# Nanobody mutations against a nucleotidyltransferase family protein

The target is a nucleotidyltransferase family protein from an Anaerolineae bacterium.

Target sequence: MKTQTNVGLGIADIIGNKRDEVLALANKHGAYNVRVFGSVARNEAMPNSDVDFLVEWDFARISPWGGAGLDIELRELLGRSVDVVTIEDLHPLMRSSVLEEAITL

Starting nanobody, numbered sequentially along the chain: QVQLQESGGGLVQAGGSLRLSCAASGSISGIKYLTWYRQAPGKQREWVATMYRYGGLHYASSVEGRFTLSRDNAKNTVYLQMNSLKPEDTAVYYCNLRTTSGVYWGQGTQVTVSS

Folding the sequences together gives this model.
Amino acid sequence: MKTQTNVGLGIADIIGNKRDEVLALANKHGAYNVRVFGSVARNEAMPNSDVDFLVEWDFARISPWGGAGLDIELRELLGRSVDVVTIEDLHPLMRSSVLEEAITL
Amino acid sequence: QVQLQESGGGLVQAGGSLRLSCAASGSISGIKYLTWYRQAPGKQREWVATMYRYGGLHYASSVEGRFTLSRDNAKNTVYLQMNSLKPEDTAVYYCNLRTTSGVYWGQGTQVTVSS
Repeated sequence: MKTQTNVGLGIADIIGNKRDEVLALANKHGAYNVRVFGSVARNEAMPNSDVDFLVEWDFARISPWGGAGLDIELRELLGRSVDVVTIEDLHPLMRSSVLEEAITL
Repeated sequence: QVQLQESGGGLVQAGGSLRLSCAASGSISGIKYLTWYRQAPGKQREWVATMYRYGGLHYASSVEGRFTLSRDNAKNTVYLQMNSLKPEDTAVYYCNLRTTSGVYWGQGTQVTVSS
């Protein structure tokens, strides 16, 4: 019998047992300090929500595609849209709230 | 859709300076960051510096303190000011633009630093 309460989706629901694969893909593309923020981090994600990743780049190791390959491979792995950003990609007004809610994988 | 044009390369003596430009044209939206790479003959392409949309700047350790990124938003142009140039800075310099829709490369500009 399915639960009647719809608490939003979180990391366990969306990433689940693929955590190590996410980290391996990030490392492959030169990303480290991989965190999740946004609705997934807050357990508020809908079935069609994007997954927001916060990373840091090792620029000496970023592929010739400038990190774009990581977005593509994570979308393929997780079966949903993702957004991969650094704190510096974010509008300055969003930065403190994102850092407060971000959860390390 | 987006075209990148590098300019400002040339021949310069060691200790000299050059300013490279990367001008963007076309349908530019969703800018994330612009990166300079360089490639010397027979070597792998090397990261030089990156400028984020909101102004974050990062430099390779080999150029930090000597190279400076800046931009002129009215001209859709990013500059790489290269001071205290060394022969090992000799390379073709490429700009690379990452947007939400794709990755774009310029054609490259040659920098040659004589001893």

Every structure and outcome here is predicted by a model, and none has been measured.

## G56->S

Problem: Classify the G56->S mutant, in the binder's CDR2, as predicted to be affinity-enhancing, affinity-reducing or neutral.

Solution: Affinity-enhancing, by prediction. The starting design has no reliable placement on the target, whereas the mutant docks with S56 against the target's E88. Serine adds a small polar side chain and restricts the backbone, which may steady the loop. This mutant becomes the parent, the design that subsequent mutations build on.

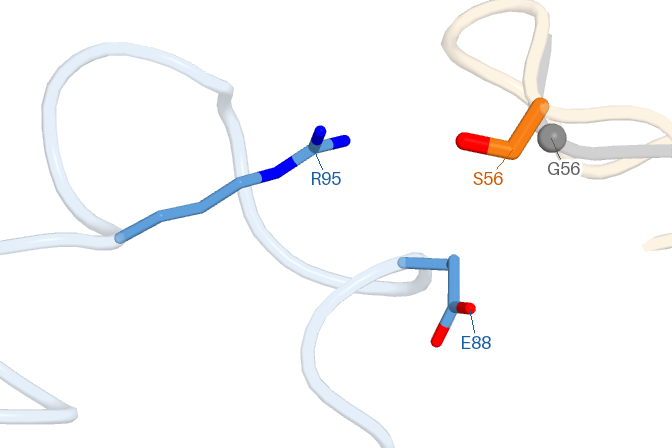
G56->S near target E88 and R95, with the old side chain gray, the new one orange and target residues blue. In every panel, a dashed line is a polar contact in that particular model; the description keeps to bonds found in a majority of the models.

## Y54->G

Problem: Is predicted binding enhanced by Y54->G in CDR2?

Solution: No, greatly diminished. The parent's Y54 lies against the target's D89, L90, H91 and P92. Glycine probably leaves that stretch uncovered, and the mutant finds no dependable binding position. Y54 stays.

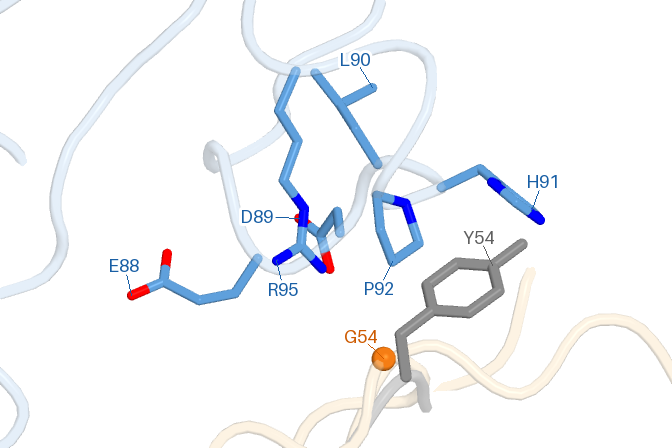
Y54->G overlaid on the parent's pose, with target D89, L90, H91 and P92.

## R98->T

Problem: Is predicted binding diminished by R98->T in CDR3?

Solution: No, it is about the same. R98 rests on the target's A68, while the shorter threonine makes no lasting contact. That contact seems to contribute little in this parent, which is kept.

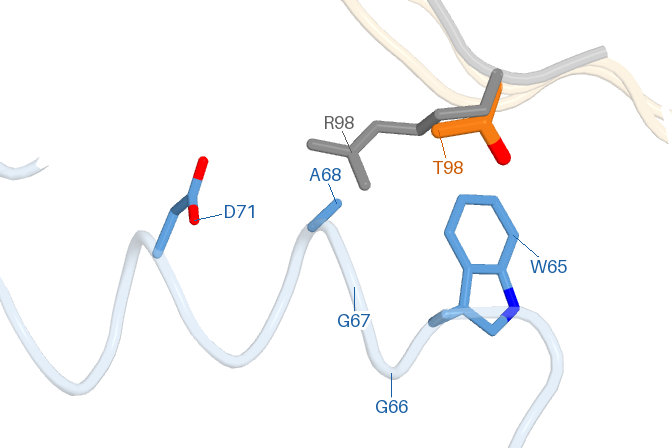
R98->T near target G66, A68 and D71.

## N96->E

Problem: Tell me plainly whether N96->E, in CDR3, is expected to help or harm binding.

Solution: It harms predicted binding. N96 only grazes the target's P64, yet with glutamate the docking becomes uncertain. So faint a contact does not explain the loss, though an added charge beside proline may be unwelcome. N96 stays.

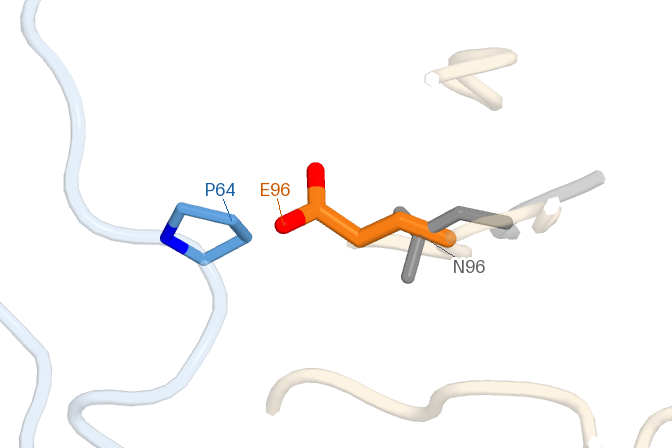
N96->E beside target P64.

## T50->V, Y52->H and N96->Y

Problem: Is the mutant combining T50->V and Y52->H in CDR2 with N96->Y in CDR3 predicted to be affinity-enhancing, affinity-reducing or neutral?

Solution: Strongly affinity-reducing in the model. In the parent, T50 meets the target's F59, Y52 spans F59, E88 and D89, and N96 brushes P64. The mutant cannot be placed reliably. A smaller, more polar ring at 52 or extra bulk at 96 could be responsible, but the effects cannot be separated. None of the mutations is kept.

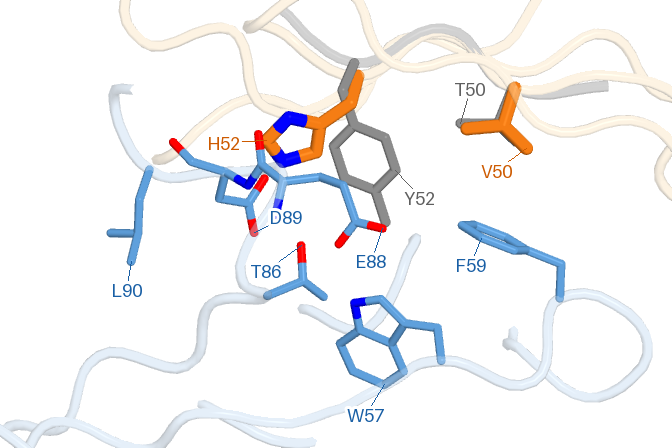
Y52->H and T50->V overlaid on the parent's pose, with target F59, E88 and D89.

## Y52->P

Problem: Does Y52->P in CDR2 enhance predicted binding?

Solution: No, it diminishes it. Tyrosine covers the target's F59, E88 and D89, while the proline mutant has no clear docking position. Proline removes the aromatic ring and may also distort the backbone. The parent stands.

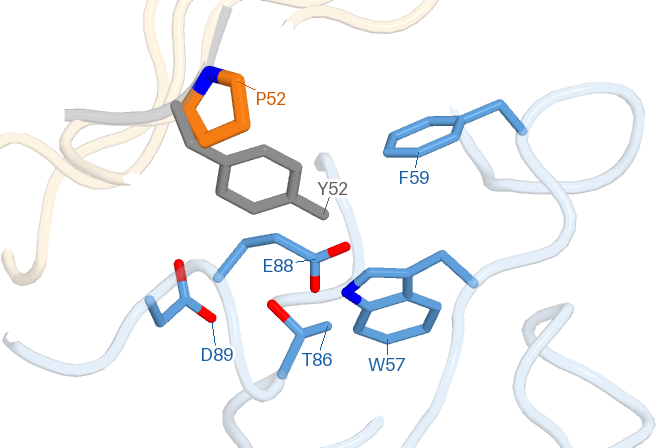
Y52->P overlaid on the parent's pose, with target F59, E88 and D89.

## T50->E, Y54->D and R98->G

Problem: Is predicted binding diminished when T50->E and Y54->D in CDR2 join R98->G in CDR3?

Solution: Yes, severely. The parent's T50 touches the target's F59, Y54 covers D89 through P92, and R98 touches A68. The model cannot settle on a complex for the mutant. New negative charges near F59 and the already acidic D89 plausibly fit badly, although no single mutation can be blamed. All are discarded.

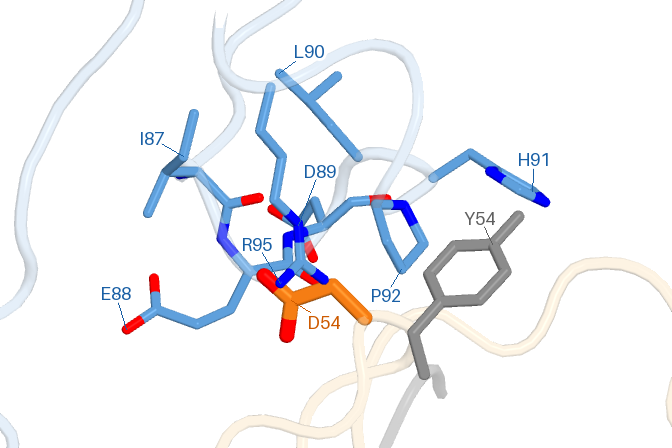
Y54->D overlaid on the parent's pose, with target E88 through P92.

## Y52->K

Problem: Does Y52->K in CDR2 help or harm predicted binding?

Solution: It does great harm. Lysine might seem a match for the target's acidic E88 and D89, but Y52 also lies on F59, and the mutant loses its defined placement. A flexible, charged chain apparently cannot replace the flat ring. Y52 stays.

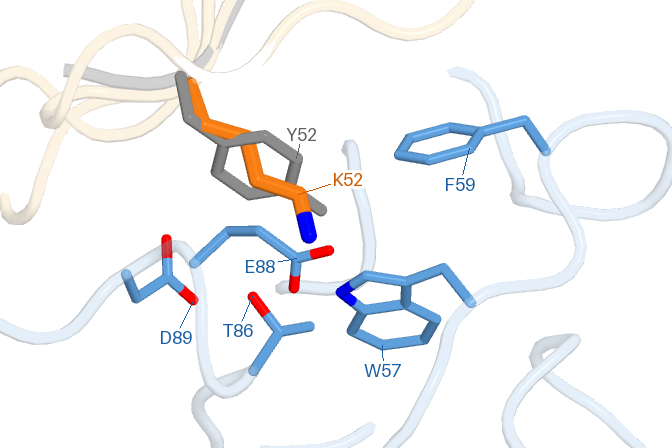
Y52->K overlaid on the parent's pose, with target F59, E88 and D89.

## V103->G

Problem: Classify the predicted effect of V103->G, in CDR3, as affinity-enhancing, affinity-reducing or neutral.

Solution: Affinity-enhancing, as modelled. V103 presses against the target's W65, whereas glycine only skims W65 and A68. Elsewhere, the binder's W105 now packs against W65, and its Y33 gains a hydrogen bond to the target's W57. Removing the branched side chain may make room for a closer fit. This mutant is the new parent.

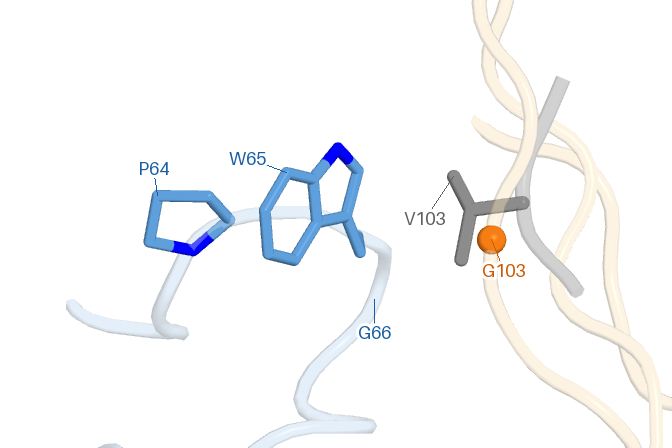
V103->G near target P64, W65 and G66.

## G102->H

Problem: Is predicted binding enhanced by G102->H in CDR3?

Solution: No, diminished. G102 lightly touches the target's A68, and histidine holds no persistent contact. The binder also loses Y33's hydrogen bond to target W57 and a salt bridge that this parent's R98 makes with target D71. The loop may need glycine's small size or flexibility here, and G102 is retained.

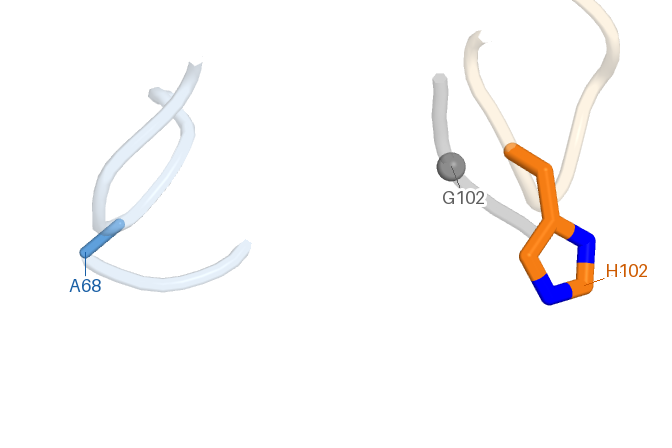
G102->H beside target A68.

## Y52->R

Problem: Is predicted binding diminished by Y52->R in CDR2?

Solution: Yes, sharply. Tyrosine's contacts with the target's F59, E88 and D89 give way to an uncertain placement. As with lysine, a positive charge near the acids does not seem to make up for the missing ring. The parent is unchanged.

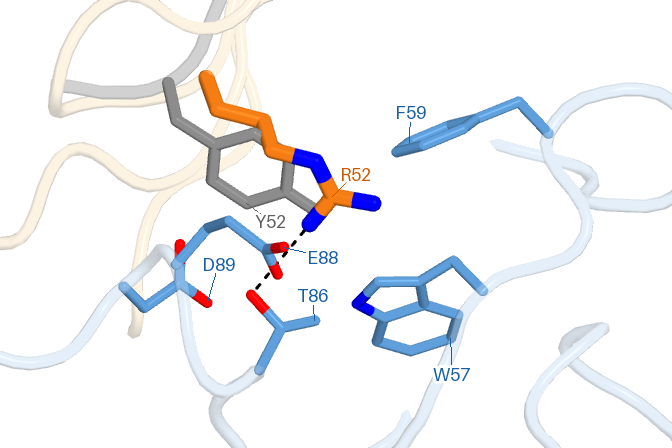
Y52->R near target F59, E88 and D89.

## R98->L

Problem: Tell me plainly whether R98->L, in CDR3, is expected to help or harm binding.

Solution: It harms predicted binding badly. In this parent, R98 hydrogen-bonds to the backbone of the target's G66, lies along G66 and A68, and pairs with D71. Leucine can form neither polar link, and the mutant does not dock convincingly. Threonine may have been tolerated earlier because R98 then only rested on A68. R98 stays.

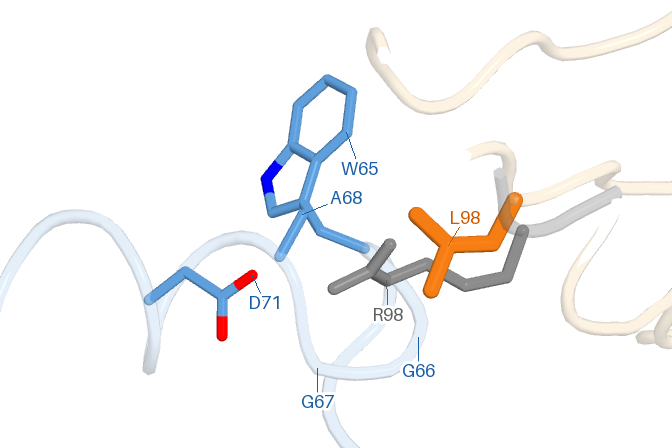
R98->L near target G66, A68 and D71.

## Y54->F

Problem: Is Y54->F, in CDR2, predicted to be affinity-enhancing, affinity-reducing or neutral?

Solution: Affinity-reducing, by prediction. Phenylalanine covers the same target residues as tyrosine, D89 through P92, so the contacts do not account for the drop. The hydroxyl may suit this partly polar surface, although no hydrogen bond from it is seen. Y54 is kept.

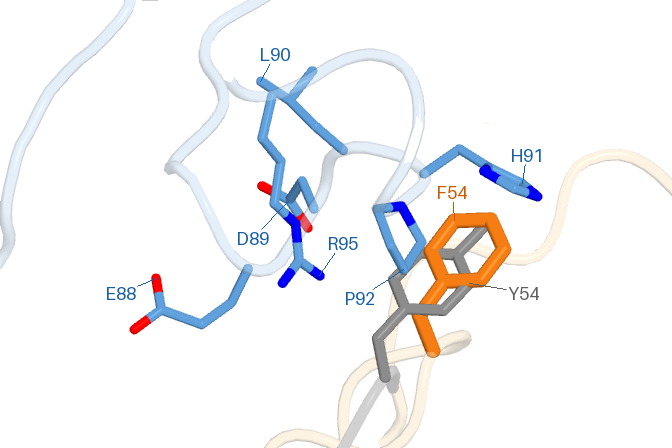
Y54->F near target D89, L90, H91 and P92.

## Y52->E

Problem: Does Y52->E in CDR2 enhance predicted binding?

Solution: No, it is much diminished. Glutamate still touches the target's F59 and adds a hydrogen bond to T86, but it brings negative charge close to E88 and D89, where tyrosine packed. The binder shifts, probably through repulsion. Its K32 trades a salt bridge with target D89 for one with D71, and its Y33 loses the bond to target W57. New contacts from binder Y37 to target P64 and binder W47 to target A60 do not compensate. The parent stands.

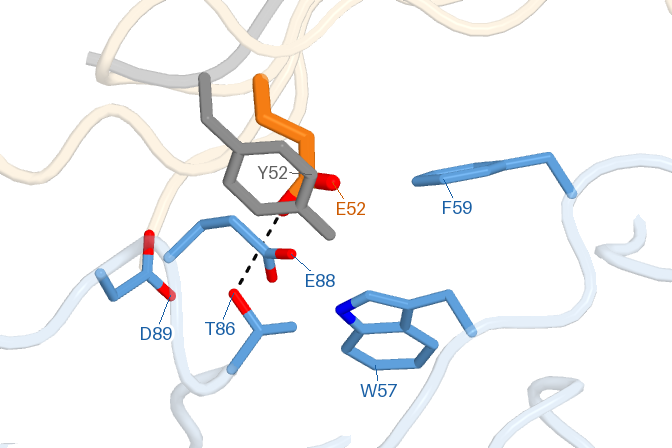
Y52->E near target F59, T86, E88 and D89.

## K32->R, T50->V and H58->Y

Problem: Is predicted binding diminished when K32->R in CDR1 joins T50->V and H58->Y in CDR2?

Solution: No, it is enhanced. R32 keeps lysine's hydrogen bond to the backbone of target V84 and its packing and salt bridge with D89, and it also reaches V85. V50 meets target F59 as threonine did, but with a wholly nonpolar side chain. Y58 preserves histidine's hydrogen bond to target E88 and adds packing there. Each plausibly refines an existing contact, but none can be credited alone. All three pass into the new parent.

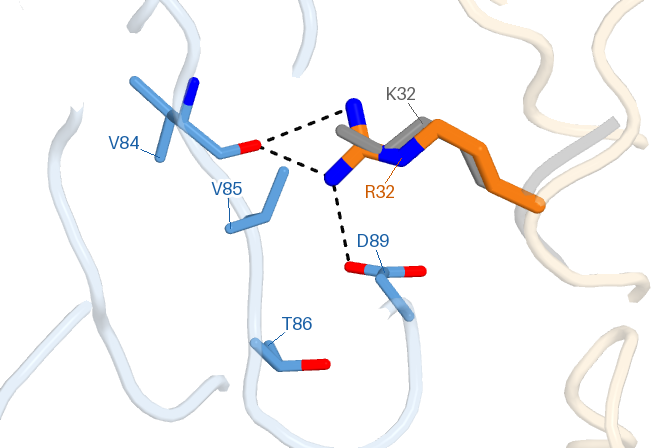
K32->R near target V84, V85 and D89.

## R32->Y

Problem: Does R32->Y in CDR1 help or harm predicted binding?

Solution: It harms it greatly. Tyrosine still lies against the target's V85 and D89, but lacks the salt bridge to D89 and the bond to the V84 backbone. The binder's Y33 also lets go of target W57 and F59, and its R98 loses the bond to target G66. A long, positive side chain at 32 seems to anchor the wider interface. R32 stays.

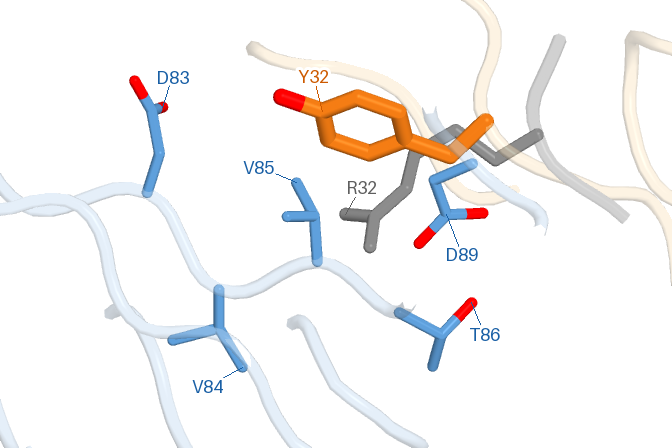
R32->Y near target V84, V85 and D89.

## R32->Y, Y52->A and Y104->W

Problem: Classify the predicted effect of R32->Y in CDR1, Y52->A in CDR2 and Y104->W in CDR3 together as affinity-enhancing, affinity-reducing or neutral.

Solution: Strongly affinity-reducing in the model, with no trustworthy placement. The mutant gives up R32's polar links to target V84 and D89 and the Y52 ring over target F59, E88 and D89. It also enlarges Y104, which just grazes target W65. R32->Y is very damaging alone, so the other effects remain unclear. The parent is kept.

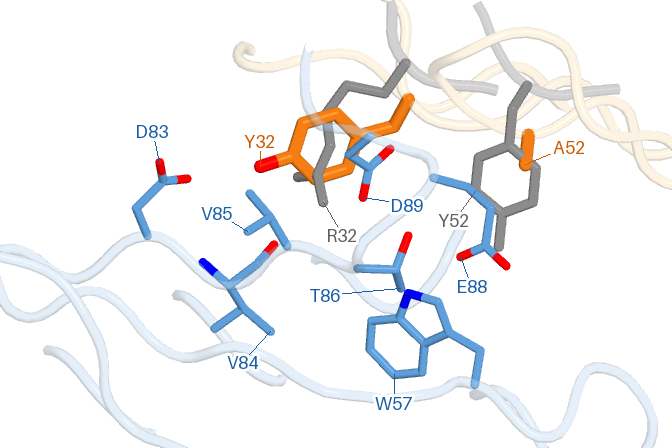
R32->Y and Y52->A overlaid on the parent's pose, with target V84, V85, E88 and D89.

## Y52->F

Problem: Is predicted binding enhanced by Y52->F in CDR2?

Solution: No, essentially unaltered. Phenylalanine keeps the packing against the target's F59 and E88, losing only the contact with D89. Given the other substitutions here, the ring appears to matter much more than the hydroxyl. The parent keeps Y52.

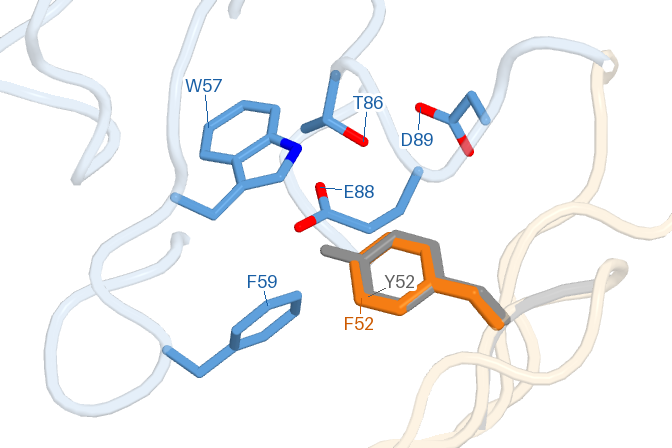
Y52->F near target F59, E88 and D89.

## R53->A

Problem: Is predicted binding diminished by R53->A in CDR2?

Solution: Yes, drastically. R53 makes no sustained contact with the target, yet the alanine mutant cannot be docked with confidence. Direct contacts do not explain this. Arginine might support the loop bearing Y52 and Y54, or attract the acidic surface from a distance. R53 stays.

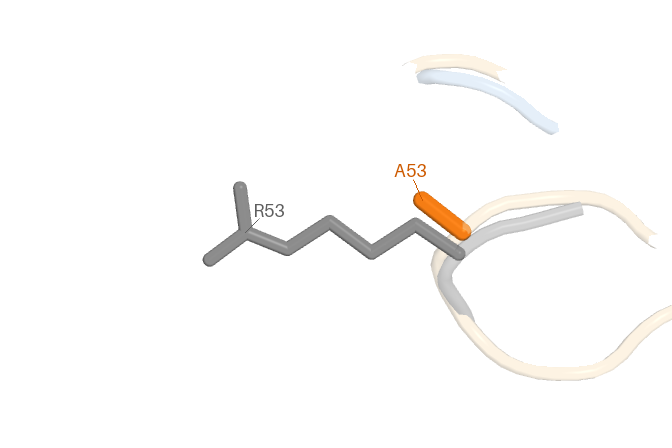
R53->A overlaid on the parent's pose, with no target residue near enough to draw.

## The resulting design

The best design carries K32->R, T50->V, G56->S, H58->Y and V103->G. Its predicted binding is far better than that of the starting nanobody, and its interface is modelled with confidence.

Final sequence: QVQLQESGGGLVQAGGSLRLSCAASGSISGIRYLTWYRQAPGKQREWVAVMYRYGSLYYASSVEGRFTLSRDNAKNTVYLQMNSLKPEDTAVYYCNLRTTSGGYWGQGTQVTVSS

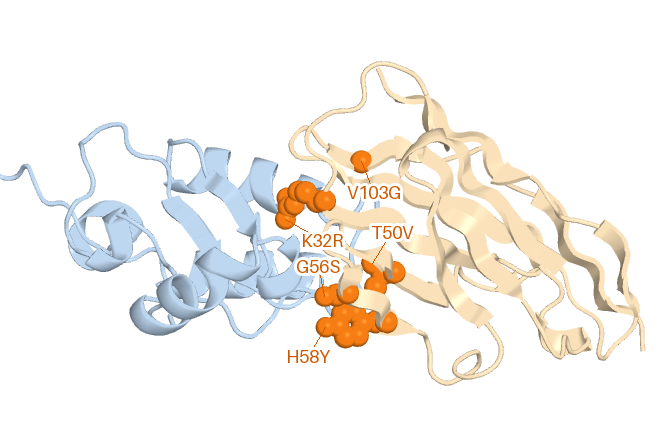
The whole final complex, with the target pale blue, the binder pale orange and the mutated side chains as orange spheres.

## What this target wants from a binder

The predictions favor aromatic and nonpolar side chains around the target's F59, supplied by binder Y33, W47, V50 and Y52. Position 52 does best with tyrosine or phenylalanine, and position 54 with tyrosine across target D89 through P92. Binder S56 and Y58 flank target E88, with Y58 hydrogen-bonding to it.

They also favor positive residues that pair with an acid and bond to the backbone: binder R32 with target D89 and V84, and binder R98 with target D71 and G66. Further hydrogen bonds run from binder Y33 to target W57 and the G66 backbone, and from binder R45 to the backbone of target I62. Glycines are preferred at binder 102 and 103, with W105 lying against target W65.

The predictions argue against proline or either charge at binder 52, glycine or phenylalanine at 54, tyrosine at 32, glutamate at 96 and histidine at 102. They also favor keeping R98 once its polar links have formed, and keeping R53 even though it has no steady hold on the target.